# A helical minibinder for a Flavobacterium tetratricopeptide repeat protein

The site on this Flavobacterium tetratricopeptide repeat protein poses a problem of mixed chemistry. Its helices present aliphatic and aromatic side chains among asparagines, a glutamine and charged residues, with a largely polar loop alongside. A binder has to cover the greasy surface without leaving the polar groups short of partners.

Target sequence: MFISFPVIEKSQNLTKNFNISNVEIFNNIAYNYEQLGNYNEAIFLLEKIVKKDPNRVVAWLNLADAQWGNDENKEAKVSYQKYISLMKSQNKDIKKIPQRVYERNK

Starting binder sequence: EEEEEEEEEDEEEKSFKEMLKLNQELQELYLRIKSREGSSNGKASSKEARELRIIMQELMKLVRKILKNN

The binder has 70 residues and meets the target with two helices, which follow an acidic N-terminal tail. All structures and all shifts in binding described here come from computation, not experiment. Each variant is compared with the reference, meaning the best design up to that point, and a change is carried forward only if it improves on that design.

## The nonpolar face of the two helices

M60N replaces a methionine in binder helix 2 that lies against target Y33, E41 and F44 and makes a backbone hydrogen bond to Y33. The variant is predicted to bind about as tightly as the reference, so the change is not kept. Asparagine retains that hydrogen bond and the E41 contact but gives up the packing against both rings, and binder M56 loses its own backbone hydrogen bond to Y33. The methionine's coverage of these rings appears to be dispensable.

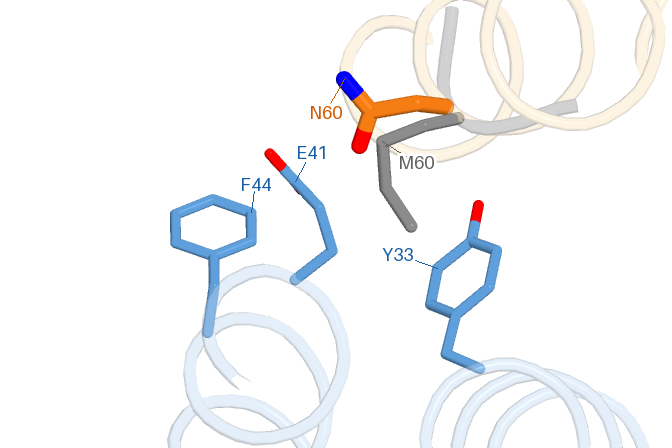
M60N beside target Y33, E41 and F44, with the old side chain in gray, the new one in orange and target residues in blue. Here and below, any dashes link polar atoms that lie close in one sampled model; a bond that most other predictions lack is treated as absent in the text.

F16L removes a ring in binder helix 1 that rests on target I25 and F26. In the modelled complex this is an affinity-reducing change. Leucine finds no lasting partner on the target, and the binder settles into a different position, where its V63 meets target F26. Leucine is hydrophobic too, but it probably lacks the reach and flat face that let phenylalanine cover this patch.

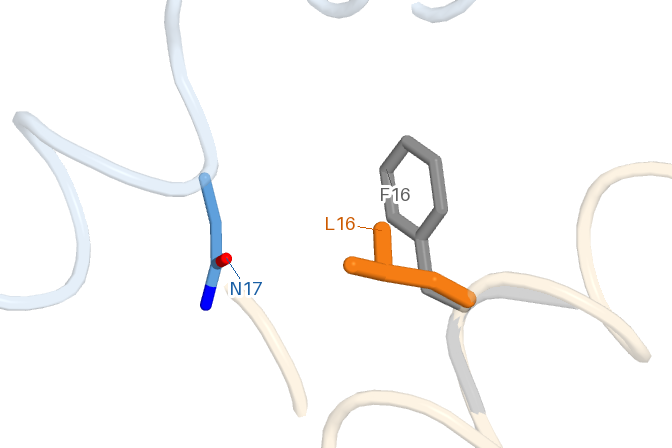
F16L near target N17, with the old binder laid onto the new pose.

M19Y alters the next turn of helix 1, where methionine contacts target F26 and I29. The calculations indicate that it strongly disfavors complex formation. No reliable binding arrangement emerges, so there are no new contacts to interpret. A plausible reason is that flexible methionine can thread between these hydrophobic residues, whereas a rigid ring with a hydroxyl cannot.

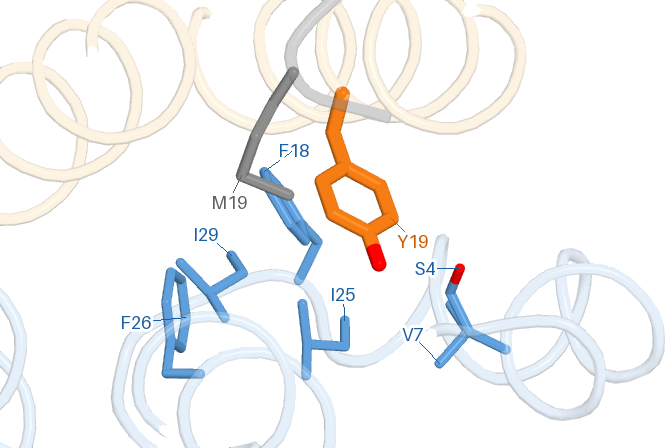
M19Y with target F18, I25, F26 and I29 among the surrounding residues.

L52Y changes a leucine in binder helix 2 whose partner is target L36. This variant is expected to bind far more loosely, and it cannot be placed on the target with any confidence. The leucine's contact looks modest, but the space around it may be too tight for tyrosine, either against the target or between the binder's own helices.

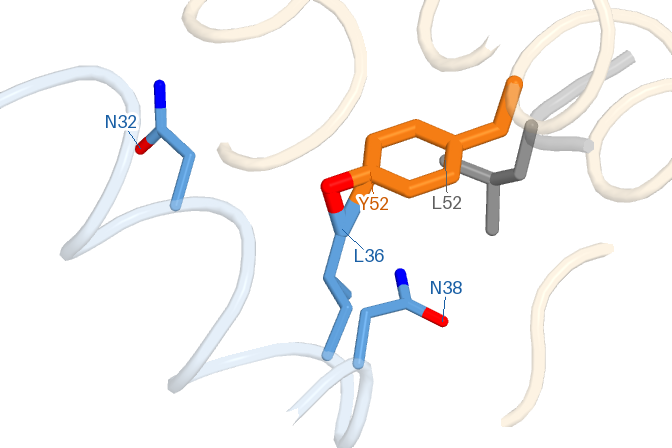
L52Y beside target N32, L36 and N38.

L67N puts an amide near the end of helix 2, where leucine sits among target F18, F44 and K48. The predicted effect is a large reduction in affinity. Asparagine only grazes target F18, F26, L45 and K48, the binder moves, and its F16 loses contact with target F26. Aromatic rings and the aliphatic stem of a lysine make a greasy recess, and a short polar side chain probably pays to shed its water there while filling little of the space.

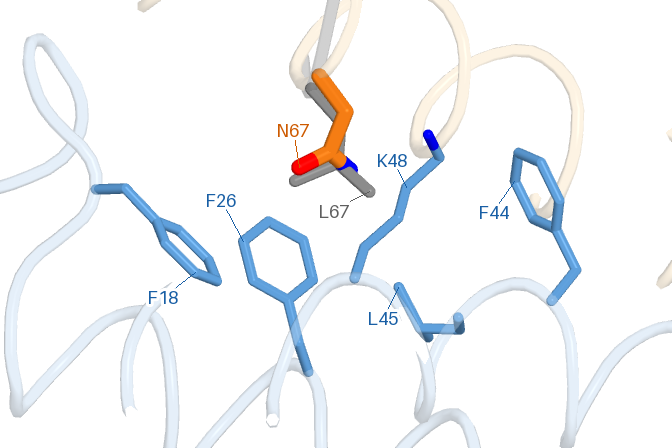
L67N among target F18, F26, F44, L45 and K48.

V63I adds one carbon to a binder valine that touches target I29 and L45. By the calculations, this disfavors the complex. Isoleucine keeps both partners, but farther along the helix binder L52 comes away from target L36. The valine may already fill its space, so that extra bulk props the helix away from the target. None of the changes so far is kept, and the starting design is still the reference.

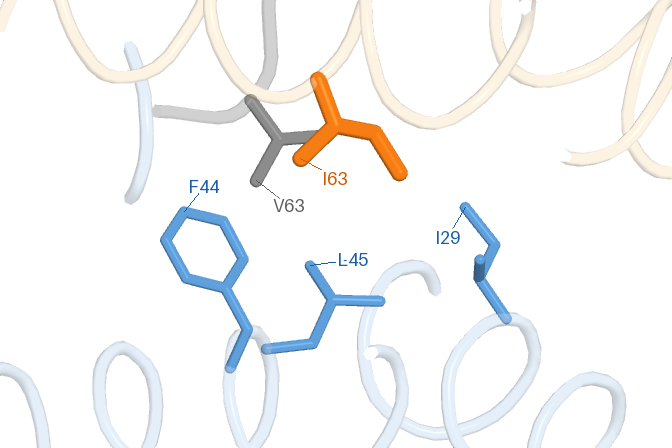
V63I beside target I29, F44 and L45.

## The start of helix 1 and the target loop

E13A shortens a binder glutamate that only brushes target T15. The variant is predicted to bind more tightly and becomes the reference. Alanine lies against target K16, and binder F16 gains a contact with the same lysine. A small side chain probably lets the target loop come closer. Alanine also favors helix formation and removes a charge from a crowded acidic stretch, either of which could help.

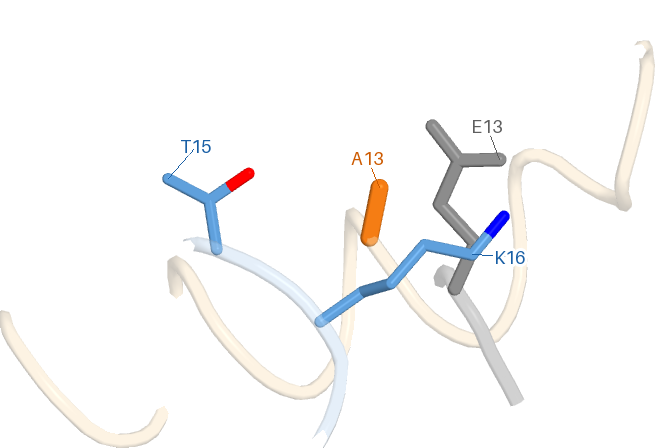
E13A beside target T15 and K16.

E12W changes the neighboring binder glutamate, which in the new reference touches target K16. It is computed to be affinity-reducing and is set aside. Tryptophan meets target T15 instead, and the binder repositions so that its L67 reaches target F26. Binder A13 loses target K16, and binder F16 loses both T15 and K16. The large ring seems to gain its own contact at the cost of the close fit along the loop.

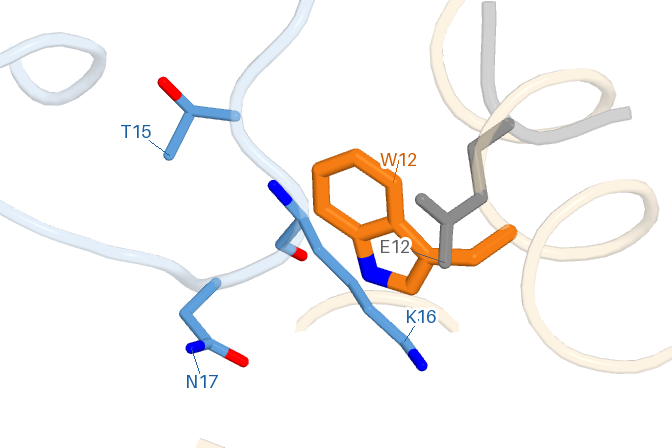
E12W beside target T15, K16 and N17.

## Around target N32, Y33 and L36

Y30R replaces a tyrosine in binder helix 1 that lies across target Q35 and L36. The calculations indicate that it favors complex formation, and it joins E13A in the reference. Arginine keeps both contacts and adds a hydrogen bond to target N32. Elsewhere, binder Q27 gains a hydrogen bond to target N28, binder L26 reaches target Y33, and binder D10 forms a salt bridge with target K16. Arginine likely suits this mixed surface because its stem can cover the leucine while its tip donates a hydrogen bond to an amide.

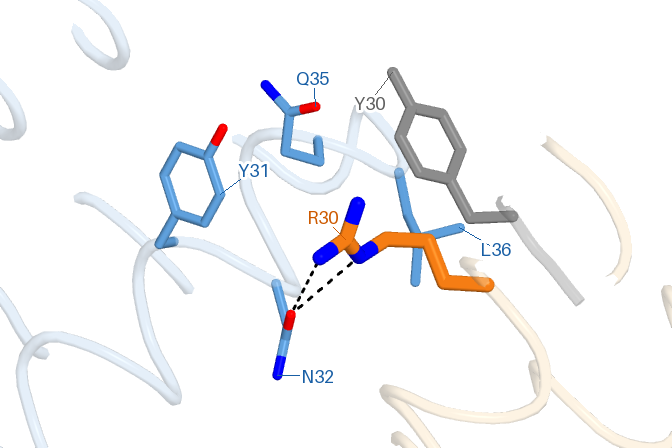
Y30R beside target Y31, N32, Q35 and L36.

L59F enlarges a leucine in binder helix 2 that sits against target I29 and Y33. The variant is predicted to bind much more loosely, with no dependable model of the complex, and is dropped. Although a ring next to a tyrosine can look attractive, this position is in the middle of the interface, where there is probably no room for it.

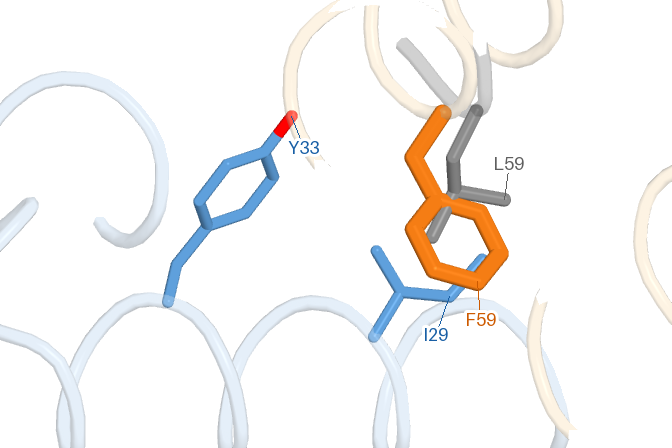
L59F beside target I29 and Y33.

M56V shortens a binder methionine that spans target Y33, L36 and N38 and makes a backbone hydrogen bond to Y33. The model treats this as an affinity-reducing change, so it is not kept. Valine preserves the hydrogen bond and the Y33 and N38 contacts but falls short of L36. At the far end of the interface, binder D10 and F16 lose their hold on the target loop. Lost reach is a likely cause, and branching close to the backbone also makes valine less comfortable in a helix.

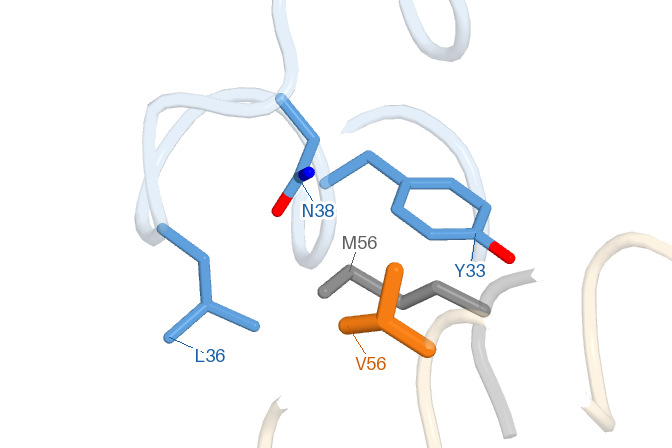
M56V beside target Y33, L36 and N38.

N23Q lengthens a binder asparagine that hydrogen bonds to target N28 and N32 and touches I29. The calculations find that it disfavors binding, and asparagine stays. Glutamine keeps I29 and the bond to N32 but misses N28. Binder Q27 also loses its bond to N28 and its packing against N32. Since the functional group is unchanged, the extra methylene probably carries the amide out of register with this network.

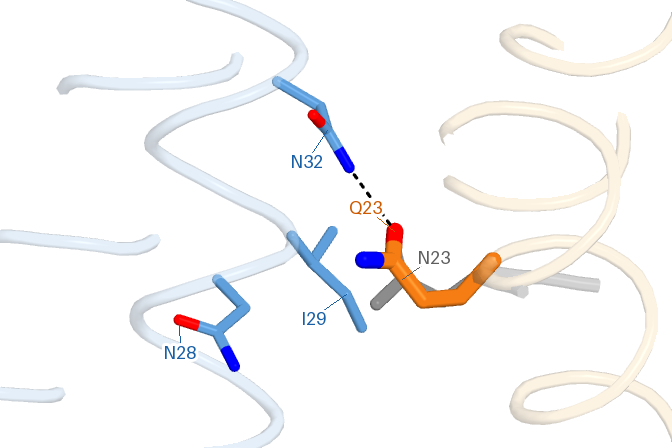
N23Q beside target N28, I29 and N32.

M56Q returns to the binder methionine that covers target Y33, L36 and N38. This variant is expected to bind much like the reference and is not adopted. Glutamine keeps the backbone hydrogen bond, reaches both Y33 and L36, and hydrogen bonds to N38, while binder L26 loses target Y33. Taken with the valine result, this suggests that a long side chain, unbranched near the backbone, matters more here than a nonpolar tip.

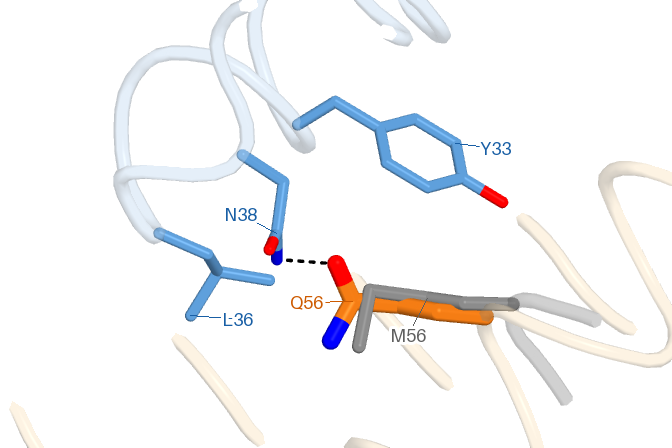
M56Q beside target Y33, L36 and N38.

Q27E puts a charge on a binder glutamine that hydrogen bonds to target N28 and N32 and rests against N32. It is predicted to be affinity-neutral, and the reference stands. Glutamate makes the same contacts. The two side chains have nearly the same shape, and either can accept hydrogen bonds from an asparagine, which probably explains the tolerance.

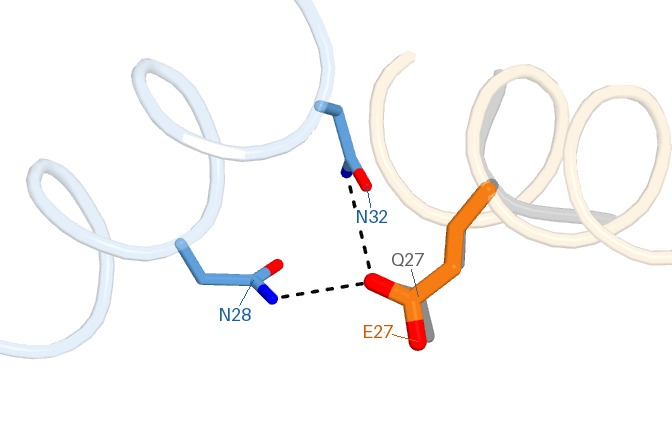
Q27E beside target N28 and N32.

## Around target I25, F26 and F44

F16W enlarges the binder ring that now contacts target T15, K16, I25 and F26. According to the calculations, it disfavors complex formation and so is not kept. Tryptophan holds I25 and F26 but exchanges T15 and K16 for N22. Binder V63 and L67 gain target F26, while L67 loses target F44 and the salt bridge from binder D10 disappears. With leucine and tryptophan both predicted to be weaker, phenylalanine seems to be the size that fits this patch without rearranging its neighbors.

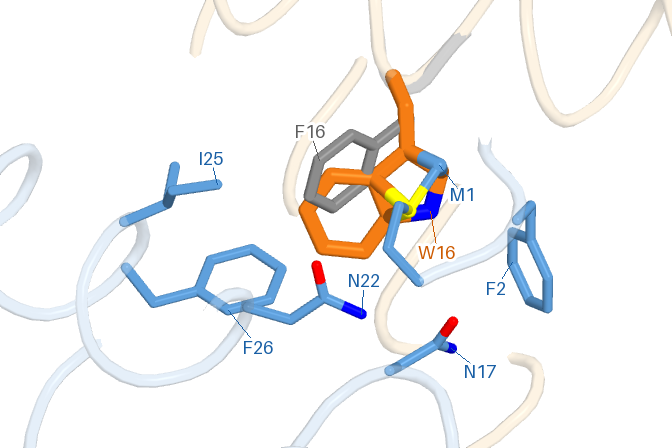
F16W near target N17, N22, I25 and F26, with the old binder laid onto the new pose.

M60W puts a large ring in place of the binder methionine next to target Y33, E41 and F44. Predicted binding is about the same as for the reference, which is retained. Tryptophan keeps these partners and the backbone hydrogen bond, and adds target L45. Binder F16 gains target N22 and binder L67 gains target F26, but binder D10 and F16 lose target K16, and binder I66 loses target N17. Gains and losses may cancel, although the similar outcome with asparagine suggests that this position is simply permissive.

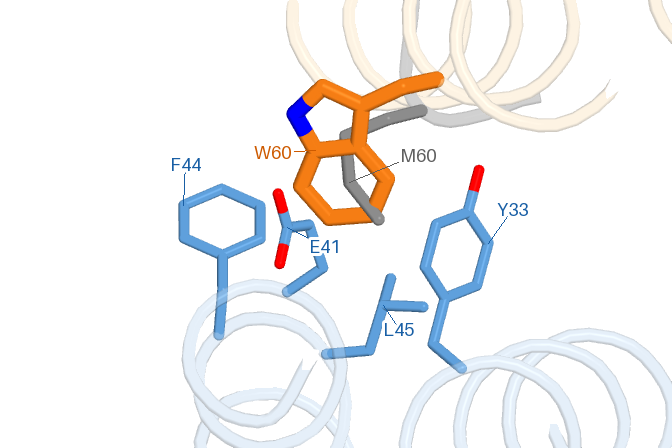
M60W beside target Y33, E41, F44 and L45.

L20F replaces a binder leucine that touches target I25. In the model this is affinity-reducing, and leucine stays. Phenylalanine still meets I25, and binder M19 now does too. However, binder F16 loses target I25 and K16, and the salt bridge from binder D10 is gone. The new ring probably crowds F16, one helical turn away, off part of its patch.

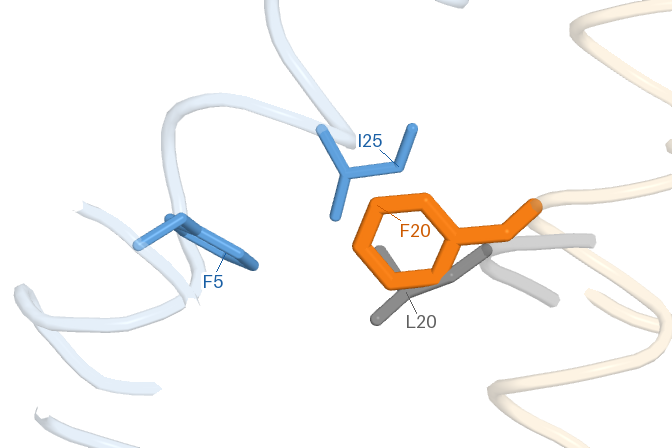
L20F beside target F5 and I25.

## The acidic tail

E2D shortens a glutamate in the binder's tail that has no persistent contact with the target. The calculations indicate that it is neutral toward complex formation, and it is not kept. Aspartate is likewise unengaged, while binder E9 takes over from D10 as the salt-bridge partner of target K16. The tail is probably mobile enough for different carboxylates to fill that role.

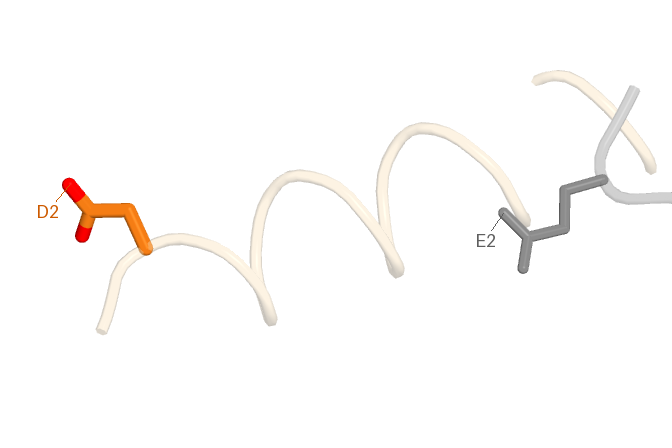
E2D with the old binder laid onto the new pose and no target residue close enough to draw.

E5Y swaps another tail glutamate, also without a lasting target partner, for an aromatic residue. The variant is predicted to bind just like the reference and is not adopted. Tyrosine finds no stable contact either, and the salt bridge between binder D10 and target K16 is lost. That this carries no evident penalty suggests that the bridge contributes little.

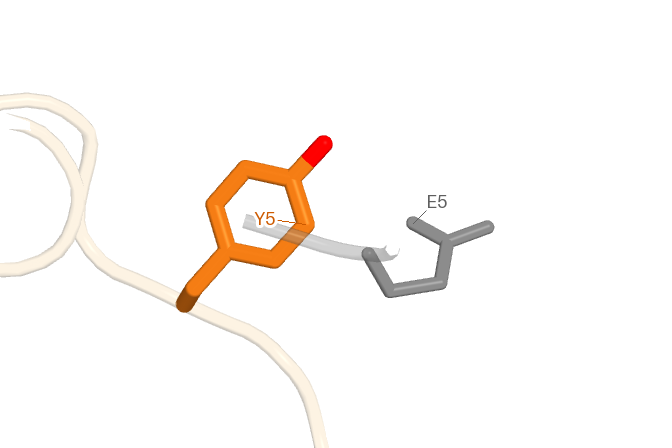
E5Y with the old binder laid onto the new pose and no target residue near enough to show.

## The assembled interface

The best design overall carries E13A and Y30R. It is predicted to bind far better than the starting design, and its interface is modelled with confidence.

Final binder sequence: EEEEEEEEEDEEAKSFKEMLKLNQELQELRLRIKSREGSSNGKASSKEARELRIIMQELMKLVRKILKNN

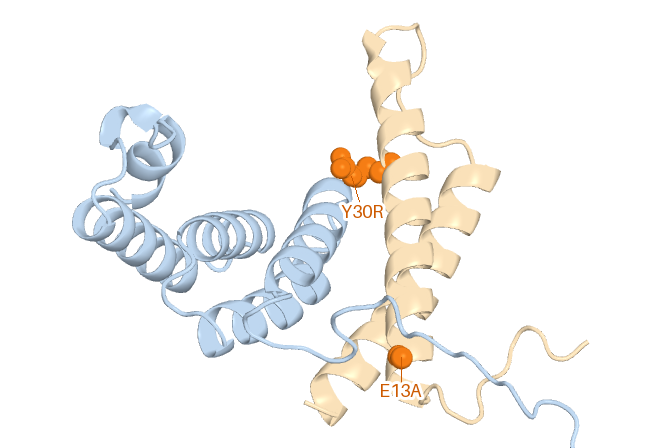
The whole final complex, with the target in pale blue, the binder in pale orange and the side chains that differ from the start as orange spheres.

## What this target wants from a binder

The predictions favor a closely fitted hydrophobic center. Binder F16, M19 and L20 cover the patch formed by target I25, F26 and I29. On helix 2, L52 meets target L36, L59 and V63 cover target I29, Y33 and L45, and L67 sits between target F18, F44 and K48. These positions do best with the nonpolar side chains they start with. The things to avoid are larger rings at binder positions 16, 19, 20, 52 and 59, extra bulk at 63, shrinking 16 to leucine, and a short polar residue at 67.

Around target N28 and N32, the models favor hydrogen-bonding side chains of matching length: asparagine rather than glutamine at binder position 23, glutamine or glutamate at 27, and arginine at 30. Beside the target loop at T15 and K16, they favor a small residue at binder position 13 and disfavor tryptophan at 12.

Binder position 56 appears to need enough reach for target L36, which methionine and glutamine provide and valine does not. Position 60 accepts very different side chains, and the tail changes tried make no clear difference. Overall, the predictions favor preserving the fit of the center and refining its edges, where both computed gains arise.